# Designing a minibinder for a Rap1a immunity protein domain

The target is a Rap1a immunity protein domain-containing protein.

Target sequence: MMIKKAMLIGAIGLLGAQEAQANFYTGNQLFAWGESLMRVRENRIMGSDISDANMYYGYVSGVYDLGSGVLFCASNQLNLNQISDVVYQYLKQNPKRRAENASDLAVDALSEAFPCKK

Starting binder sequence: DDDKKETKEDYIITTNNGNEYDAKLKIETEDDDDDDDSVIITLYVPITRDGKEPKSKKYRFRFPKRLEEGFQYMFLLSAVQQFVNDVDDEDDNQ

Computed backbone of the complex, before any changes:
């Protein structure tokens, strides 16, 4: 009886741990912001493109600062535009993954491009 | 002039009213003589739309050097977009 109750509580705890992942944005949102950035780079500006391009820059730079040297290993000579391009191309090339968490996609993009070596 | 960097960019800006303006930006970047942690950007915004009187505006901004150039650039473009929308609101009320 006690073992069965402990196993049920343990199972609920595992489910709760999986549900505790809080993510504000998906790859669809990040890709849409990236599309706005690409329009601005093509010297075309409409609607909320500037605001959306800034959201893209902010998001990608935040992921880069958190993960650099730990999740991926890029040179300090890279600029914001170079890391933004890596993430954008990954999102563009993987449309089926865009419903996933934006942070996971950005990390995967940067990890693939800049693997950490031993 | 040897301590200034100049960039020219030609933008097509679609306003909130759906009108298109040509903005021939000129951007001059120089170090801030009074603060070595800052840059000074002078932005010239001459804009045109077929059938409307040309307009222009000049801005002078100070940015911290630690601010990534991409964010600096987007701030400049947000000022341009605001100016173009303001002009367009006036042009459409005529």
């Amino acid at each position: 009886m006690m073992i069965k109750k402990a196993m049920l509580i343990g199972a609920i705890g595992l489910l709760g741990a999986q549900e505790a992942q809080a993510n504000f944005y998906t790859g669809n949102q990040l890709f849409a912001w990236g599309e706005s950035l690409m329009r601005v780079r093509e010297n075309r500006i409409m609607g909320s493109d500037i605001s959306d391009a800034n959201m893209y820059y902010g998001y990608v730079s935040g992921v880069y600062d958190l993960g650099s040297g730990v999740l991926f290993c890029a040179s300090n000579q890279l600029n914001l535009n170079q890391i933004s391009d890596v993430v954008y191309q990954y999102l563009k090339q993987n449309p089926k993954r865009r419903a996933e968490n934006a942070s996971d996609l950005a990390v995967d993009a940067l990890s693939e491009a800049f693997p950490c070596k031993k | 002039d040897d301590d200034k960097k100049e960039t020219k960019e030609d933008y097509i800006i679609t306003t909130n009213n759906g009108n298109e303006y040509d903005a021939k930006l000129k951007i001059e970047t120089e170090d801030d003589d009074d603060d070595d942690d800052s840059v000074i950007i002078t932005l010239y915004v001459p804009i045109t739309r077929d059938g409307k009187e040309p307009k222009s505006k000049k801005y002078r901004f100070r940015f911290p050097k630690r601010l990534e150039e991409g964010f600096q650039y987007m701030f400049l473009l947000s000022a341009v977009q605001q100016f173009v929308n303001d002009v367009d609101d006036e042009d459409d009320n005529q």

All structures and binding effects here are computed predictions, not measurements.

## I13->L, F71->W, Q81->R

How does binding respond to I13->L, F71->W and Q81->R in the binder?

Prediction: It is greatly impaired, so the starting sequence remains the working design.

The variant has no reliable placement. Before, F71 lay against target Y57, G58 and L80, while Q81 touched target I45 and hydrogen-bonded to the target's G47 backbone. I13 only grazed target I45. Bulkier tryptophan or arginine may crowd the interface, but their effects cannot be separated.

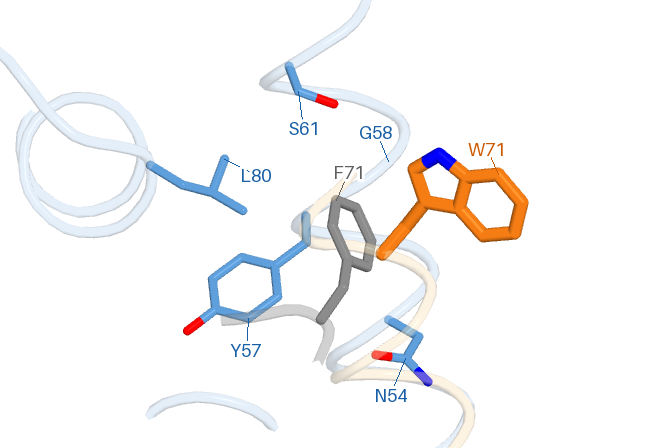
F71->W laid onto the earlier pose near target Y57, G58 and L80, with the old side chain gray, the new one orange and target residues blue. Each close-up shows one of several predicted models, with close polar atoms joined by dashes; the text goes by what most predictions agree on, which may be fewer bonds.

## E9->I, Y11->K, I12->L

Is the variant with E9->I, Y11->K and I12->L an improvement or a regression?

Prediction: A regression in binding, and it is not kept.

On the binder's first strand, isoleucine cannot make E9's side-chain hydrogen bond to target N43. K11 keeps tyrosine's packing and adds hydrogen bonds to target N43 and the V40 backbone, while L12 preserves the backbone pairing. Binder L77, however, loses target I45. The new bonds apparently fail to cover the losses.

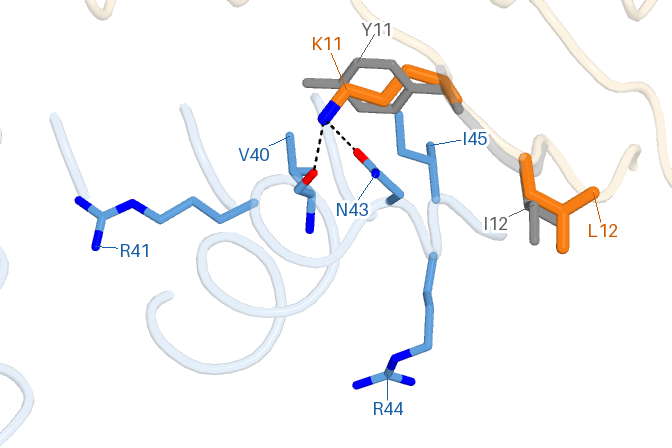
Y11->K and I12->L beside target V40, N43 and I45.

## Y11->E

What happens to binding if we go with Y11->E?

Prediction: It gets much weaker, and the working design stands.

Binder Y11 rested on target N43 and I45, and with glutamate there the complex becomes uncertain. A negative charge probably sits poorly against the hydrophobic isoleucine.

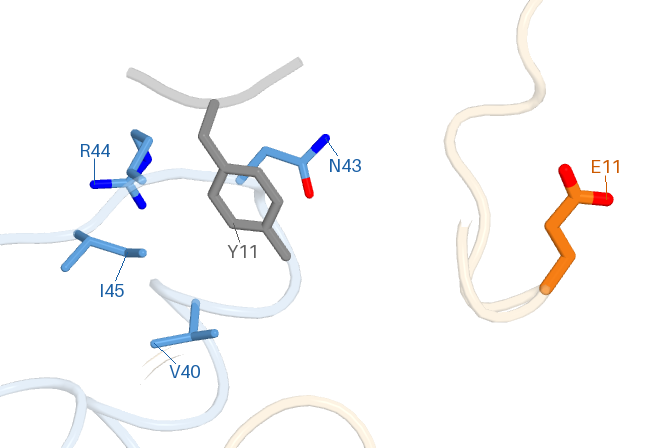
Y11->E laid onto the earlier pose, with target N43 and I45.

## E9->R, D10->V, Y11->A

Do E9->R, D10->V and Y11->A make a gain-of-binding variant?

Prediction: No, it loses a great deal of binding and is dropped.

All three binder positions engaged target N43: E9 by a hydrogen bond, D10 through its backbone and Y11 by packing. Reversing a charge, removing another and cutting the ring to a methyl may together undo that grip. No dependable binding mode emerges.

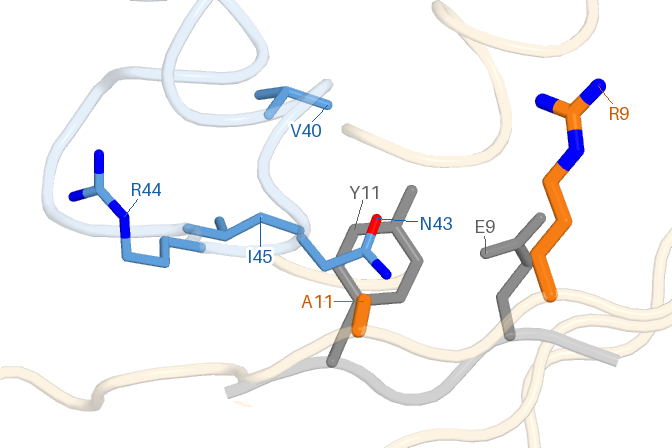
Y11->A and E9->R laid onto the earlier pose near target N43, R44 and I45.

## M74->T, Q81->E

Is the variant with M74->T and Q81->E a poorer binder than the working design?

Prediction: Yes, far poorer, and it is set aside.

From the binder's helix, M74 reached a largely hydrophobic patch of target V40, I50, A53, N54 and Y57. Threonine is shorter and more polar. Glutamate, unlike Q81, cannot donate a side-chain hydrogen bond to the target's G47 backbone. Either could explain why the variant finds no clear position.

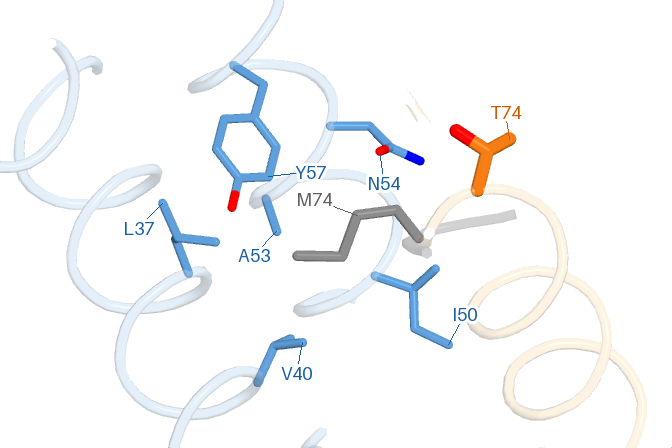
M74->T among target V40, I50, A53, N54 and Y57.

## I13->S, L77->I

What's the verdict on I13->S with L77->I?

Prediction: Strongly unfavourable for binding, so neither is kept.

Binder L77 sat against target I45 and I50. Isoleucine branches closer to the backbone and may fit that spot less well, while serine at 13 could weaken the binder's strand. The docking is too uncertain to tell.

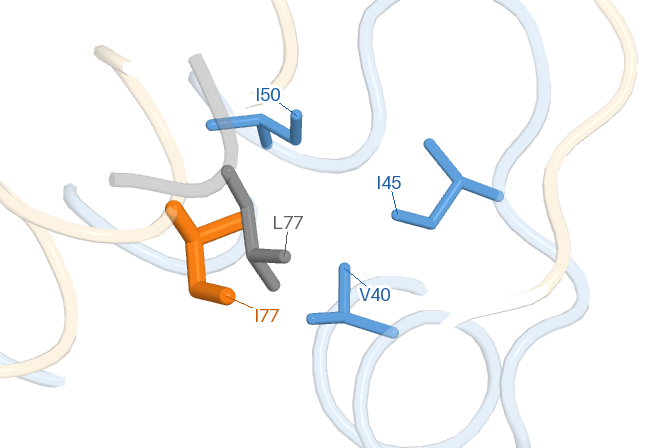
L77->I beside target V40, I45 and I50.

## Y11->Q, F71->H, L77->F

How would you characterise binding with Y11->Q, F71->H and L77->F?

Prediction: Severely impaired, and the working design is unchanged.

The binder's aromatic contacts at 11 and 71 become more polar, and a rigid ring replaces the leucine facing target I45 and I50. Disturbing strand and helix together plausibly leaves too little to anchor the binder, whose placement is now unresolved.

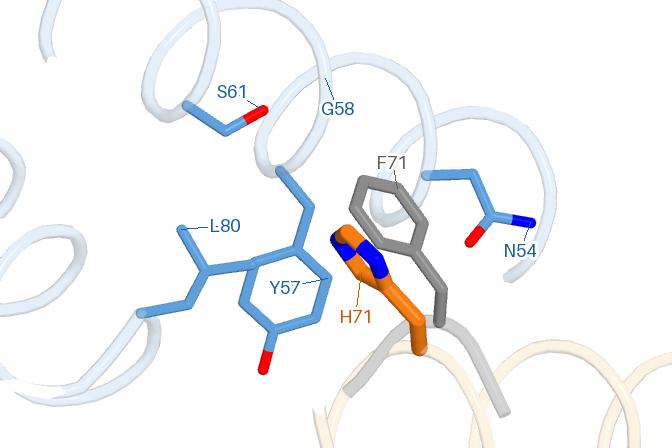
F71->H near target Y57, G58 and L80.

## Y11->T

Is Y11->T an improvement or a regression relative to the working design?

Prediction: Neither; it binds about equally, and tyrosine stays.

Threonine still contacts target N43 and I45, although binder D10 loses its backbone hydrogen bond to N43. A ring therefore seems unnecessary at 11. Unlike glutamate, threonine is uncharged and offers a methyl group, which may be enough.

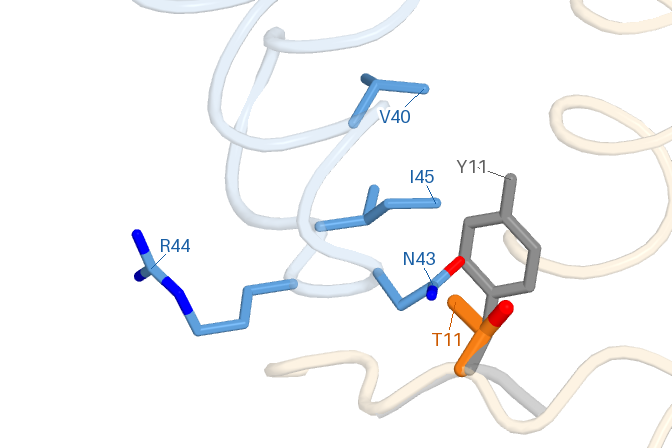
Y11->T beside target N43 and I45.

## Y11->F, F71->Y

What do Y11->F and F71->Y do to binding?

Prediction: It weakens sharply, and the pair is discarded.

One hydroxyl disappears beside target N43 and I45, and another appears beside target Y57, G58 and L80. These look like mild changes, yet the model cannot place the binder with confidence. The earlier contacts do not explain so large an effect.

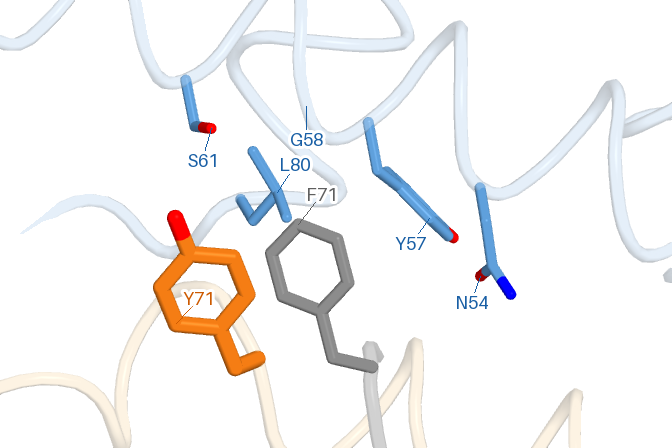
F71->Y near target Y57, G58 and L80.

## D10->N, F71->L, L77->F

Should the combination of D10->N, F71->L and L77->F count as a gain of binding?

Prediction: No, it is a large loss and is not carried forward.

No trustworthy complex forms in the model. Binder D10 bonded to target N43 through its backbone, which asparagine could also do. Suspicion falls more on the helix, which loses a flat ring by target Y57 and gains bulk by target I45 and I50.

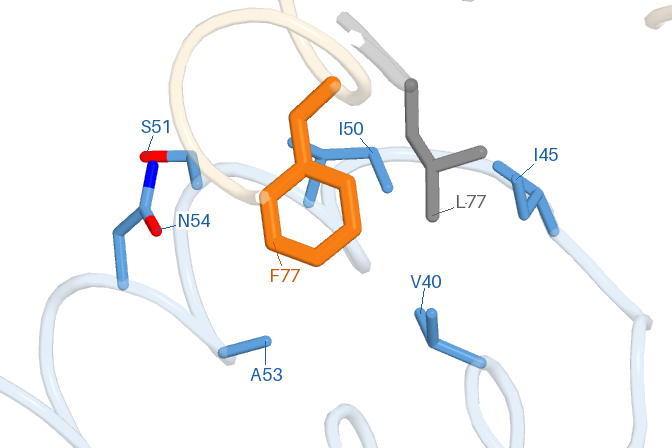
L77->F laid onto the earlier pose near target I45 and I50.

## D2->G, I41->T, M74->L

Does the variant with D2->G, I41->T and M74->L bind more poorly than the working design?

Prediction: No, it binds better and becomes the working design.

Binder L74 keeps target A53, N54 and Y57 but gives up methionine's reach to V40 and I50. Leucine favours helices and is less flexible, which could offset the smaller footprint. Binder positions 2, in a loop, and 41, in a strand, make no lasting target contact but may act through the fold, so leucine cannot take sole credit.

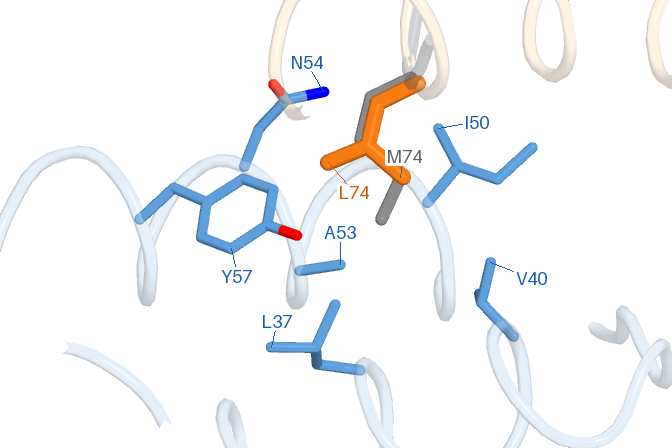
M74->L among target V40, I50, A53, N54 and Y57.

## I12->H, I13->M, E68->I

What's the verdict on I12->H, I13->M and E68->I?

Prediction: Very unfavourable, with much weaker binding, and none is adopted.

Binder H12 maintains backbone pairing with target N43 and I45, M13 touches I45 more fully, and I68 meets target L80 as glutamate did. These contacts do not account for the decline, which may arise within the binder's own fold.

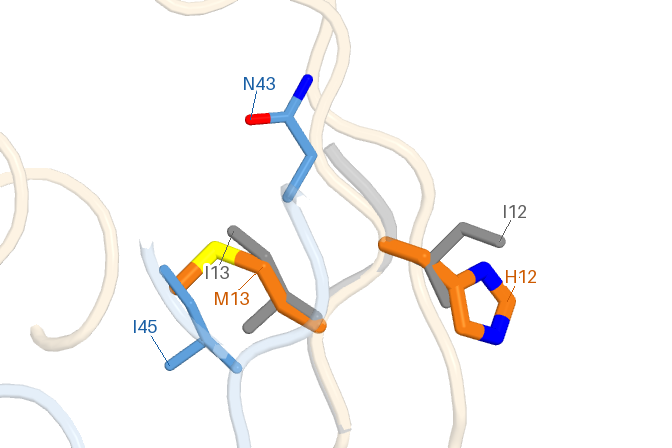
I12->H and I13->M beside target N43 and I45.

## I12->P, F71->W, L77->P

What is the binding outcome of I12->P, F71->W and L77->P?

Prediction: Binding is heavily impaired, and the working design stays.

Proline lacks a backbone NH. At binder position 12 it would likely break the pairing with target N43 and I45, and at 77 it could kink the helix. With the variant's position unresolved, little can be learned about tryptophan at 71.

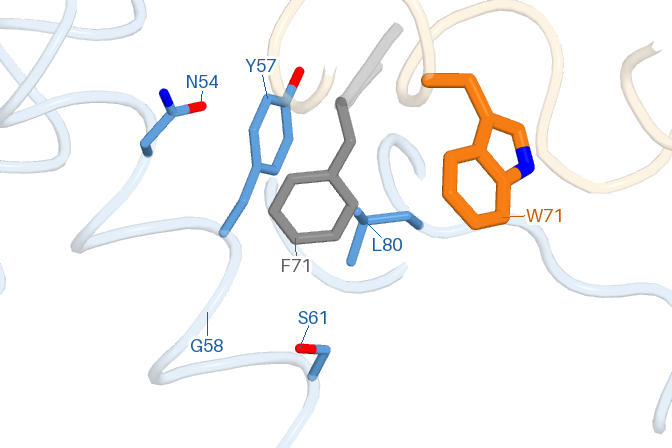
F71->W near target Y57, G58 and L80.

## G70->P

In terms of binding, is G70->P an improvement or a regression?

Prediction: An improvement, and it joins the working design.

Binder G70 hardly reached target Y57, whereas the proline ring nestles against both Y57 and L80. Binder L74 gains target I50, while binder E68 lets go of L80. Proline is well tolerated at the start of a helix, where it probably stiffens the backbone as well as adding nonpolar surface.

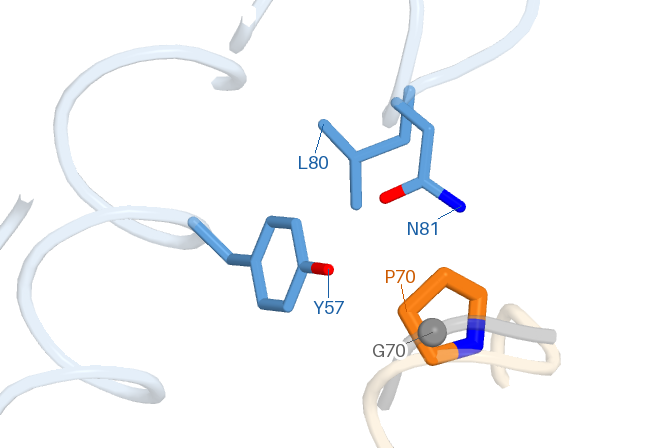
G70->P beside target Y57, L80 and N81.

## T14->V

What happens to binding with T14->V?

Prediction: It gets weaker, so threonine is retained.

Binder T14 paired with the backbone of target I45 and lay against M46; valine only packs against I45. Binder I13 now makes backbone bonds to N43 and I45, while binder E9, D10 and Y11 lose N43. The strand appears to slip by one residue, suggesting that threonine helps set its alignment.

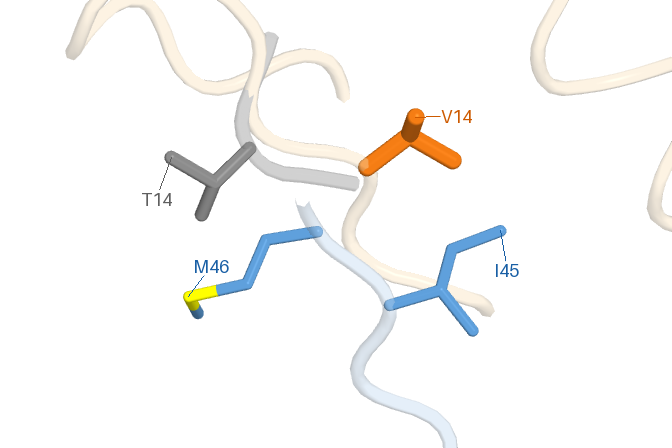
T14->V beside target I45 and M46.

## L74->T, Q81->T

Is L74->T with Q81->T a gain-of-binding variant?

Prediction: No, it loses much of its binding and is passed over.

Binder T74 hydrogen-bonds to target N54 and still touches Y57, but leaves I50 and A53. Binder T81 keeps target I45 while losing I50 and the bond to the G47 backbone. Both threonines seem too short, and new packing of binder I13 on I45 does not compensate.

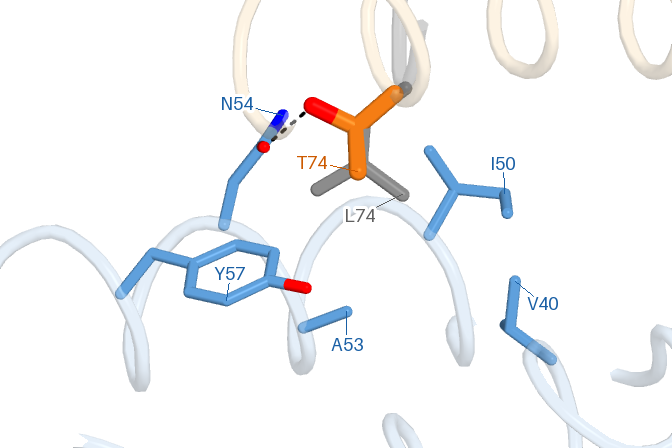
L74->T among target I50, A53, N54 and Y57.

## E9->M, L74->V, Q81->N

Do E9->M, L74->V and Q81->N give a poorer binder?

Prediction: Yes, a much poorer one, and the working design holds.

Binder M9 only brushes target N43, where glutamate made a hydrogen bond. V74 retains just target N54, and binder N81 touches target I50 but misses I45 and G47. Valine is hydrophobic and asparagine keeps the amide, so reach appears to matter alongside chemistry.

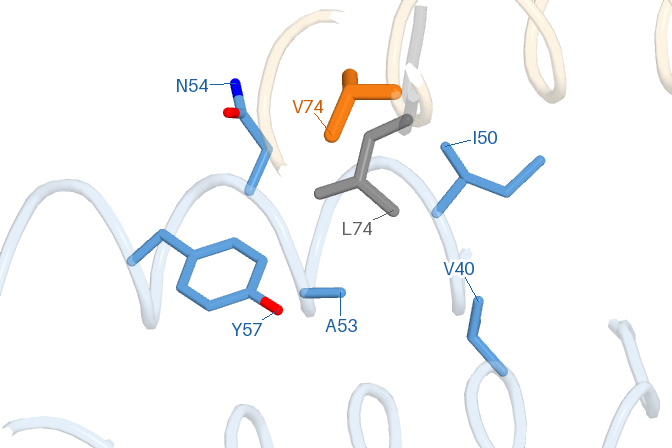
L74->V among target I50, A53, N54 and Y57.

## K55->R, F75->S

What's the verdict on K55->R with F75->S?

Prediction: Favourable: binding improves, and both enter the working design.

Binder positions 55, in a strand, and 75, in the helix, have no persistent target contact before or after. The interface contacts offer no explanation, though an indirect effect on the fold is possible.

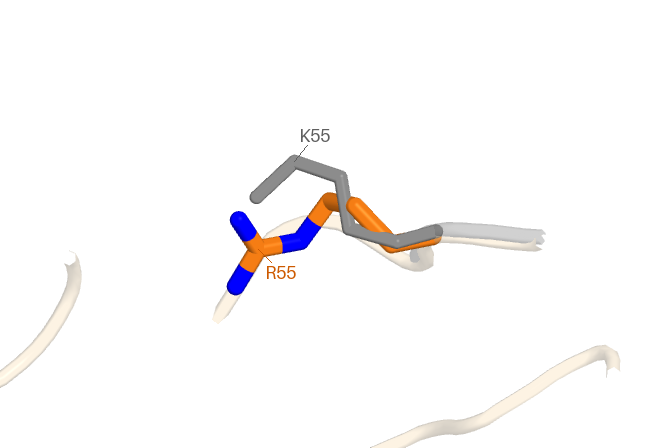
K55->R, with no target residue close enough to draw.

## E20->D, F71->Y, S78->D

How does binding fare with E20->D, F71->Y and S78->D?

Prediction: It is impaired, and the mutations are not kept.

Binder Y71 preserves packing on target Y57 and L80 and adds a hydrogen bond to the G58 backbone, while binder I13 gains target I45. Binder position 20 stays off the interface. D78 skims target I50 as serine did, and its charge near that hydrophobic residue may be costly, though no mutation is isolated.

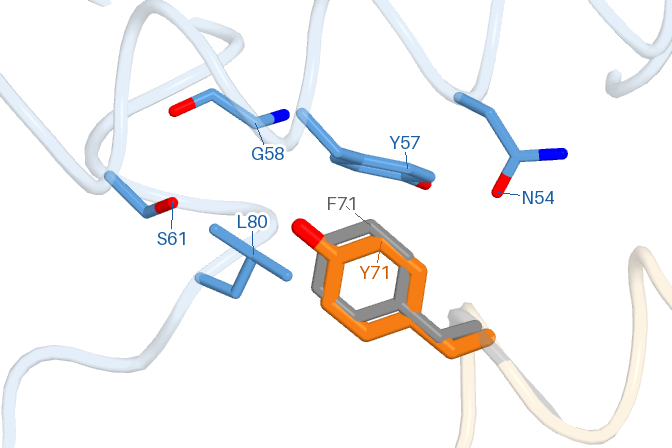
F71->Y near target Y57, G58 and L80.

## What this target wants

The best design carries D2->G, I41->T, K55->R, G70->P, M74->L and F75->S. It is predicted to bind far better than the start, with a confidently modelled interface.

Final binder sequence: DGDKKETKEDYIITTNNGNEYDAKLKIETEDDDDDDDSVITTLYVPITRDGKEPRSKKYRFRFPKRLEEPFQYLSLLSAVQQFVNDVDDEDDNQ

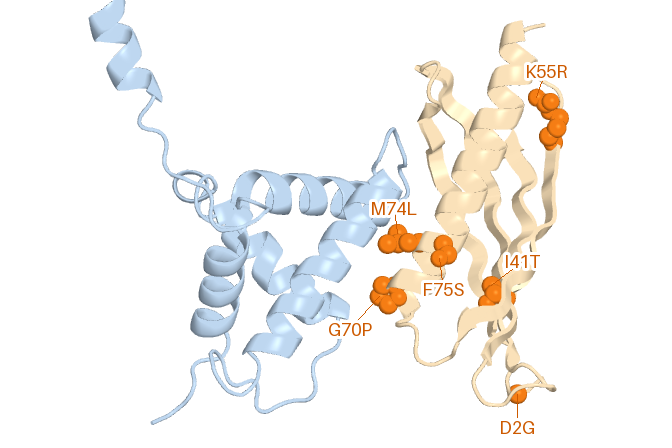
The final complex, with the target pale blue, the binder pale orange and side chains that differ from the start as orange spheres.

The predictions favour a binder strand paired with the target's N43–M46 loop. Binder I12 and T14 supply backbone bonds, E9 and D10 hydrogen-bond to target N43, and position 11 takes tyrosine or threonine against target N43 and I45.

On the binder's helix, they favour P70 and F71 against target Y57 and L80, leucine at 74 against target I50, A53, N54 and Y57, and leucine at 77 against target I45 and I50. Glutamine at 81 has the length and the donor group to reach the target's G47 backbone.

The clearest things to avoid are glutamate at binder position 11 and valine at 14. Combined mutations also argue, less directly, against short side chains at 74 and 81, replacing F71 or L77, and proline within the paired strand or mid-helix. An added hydrogen bond or contact is no guarantee of better predicted binding.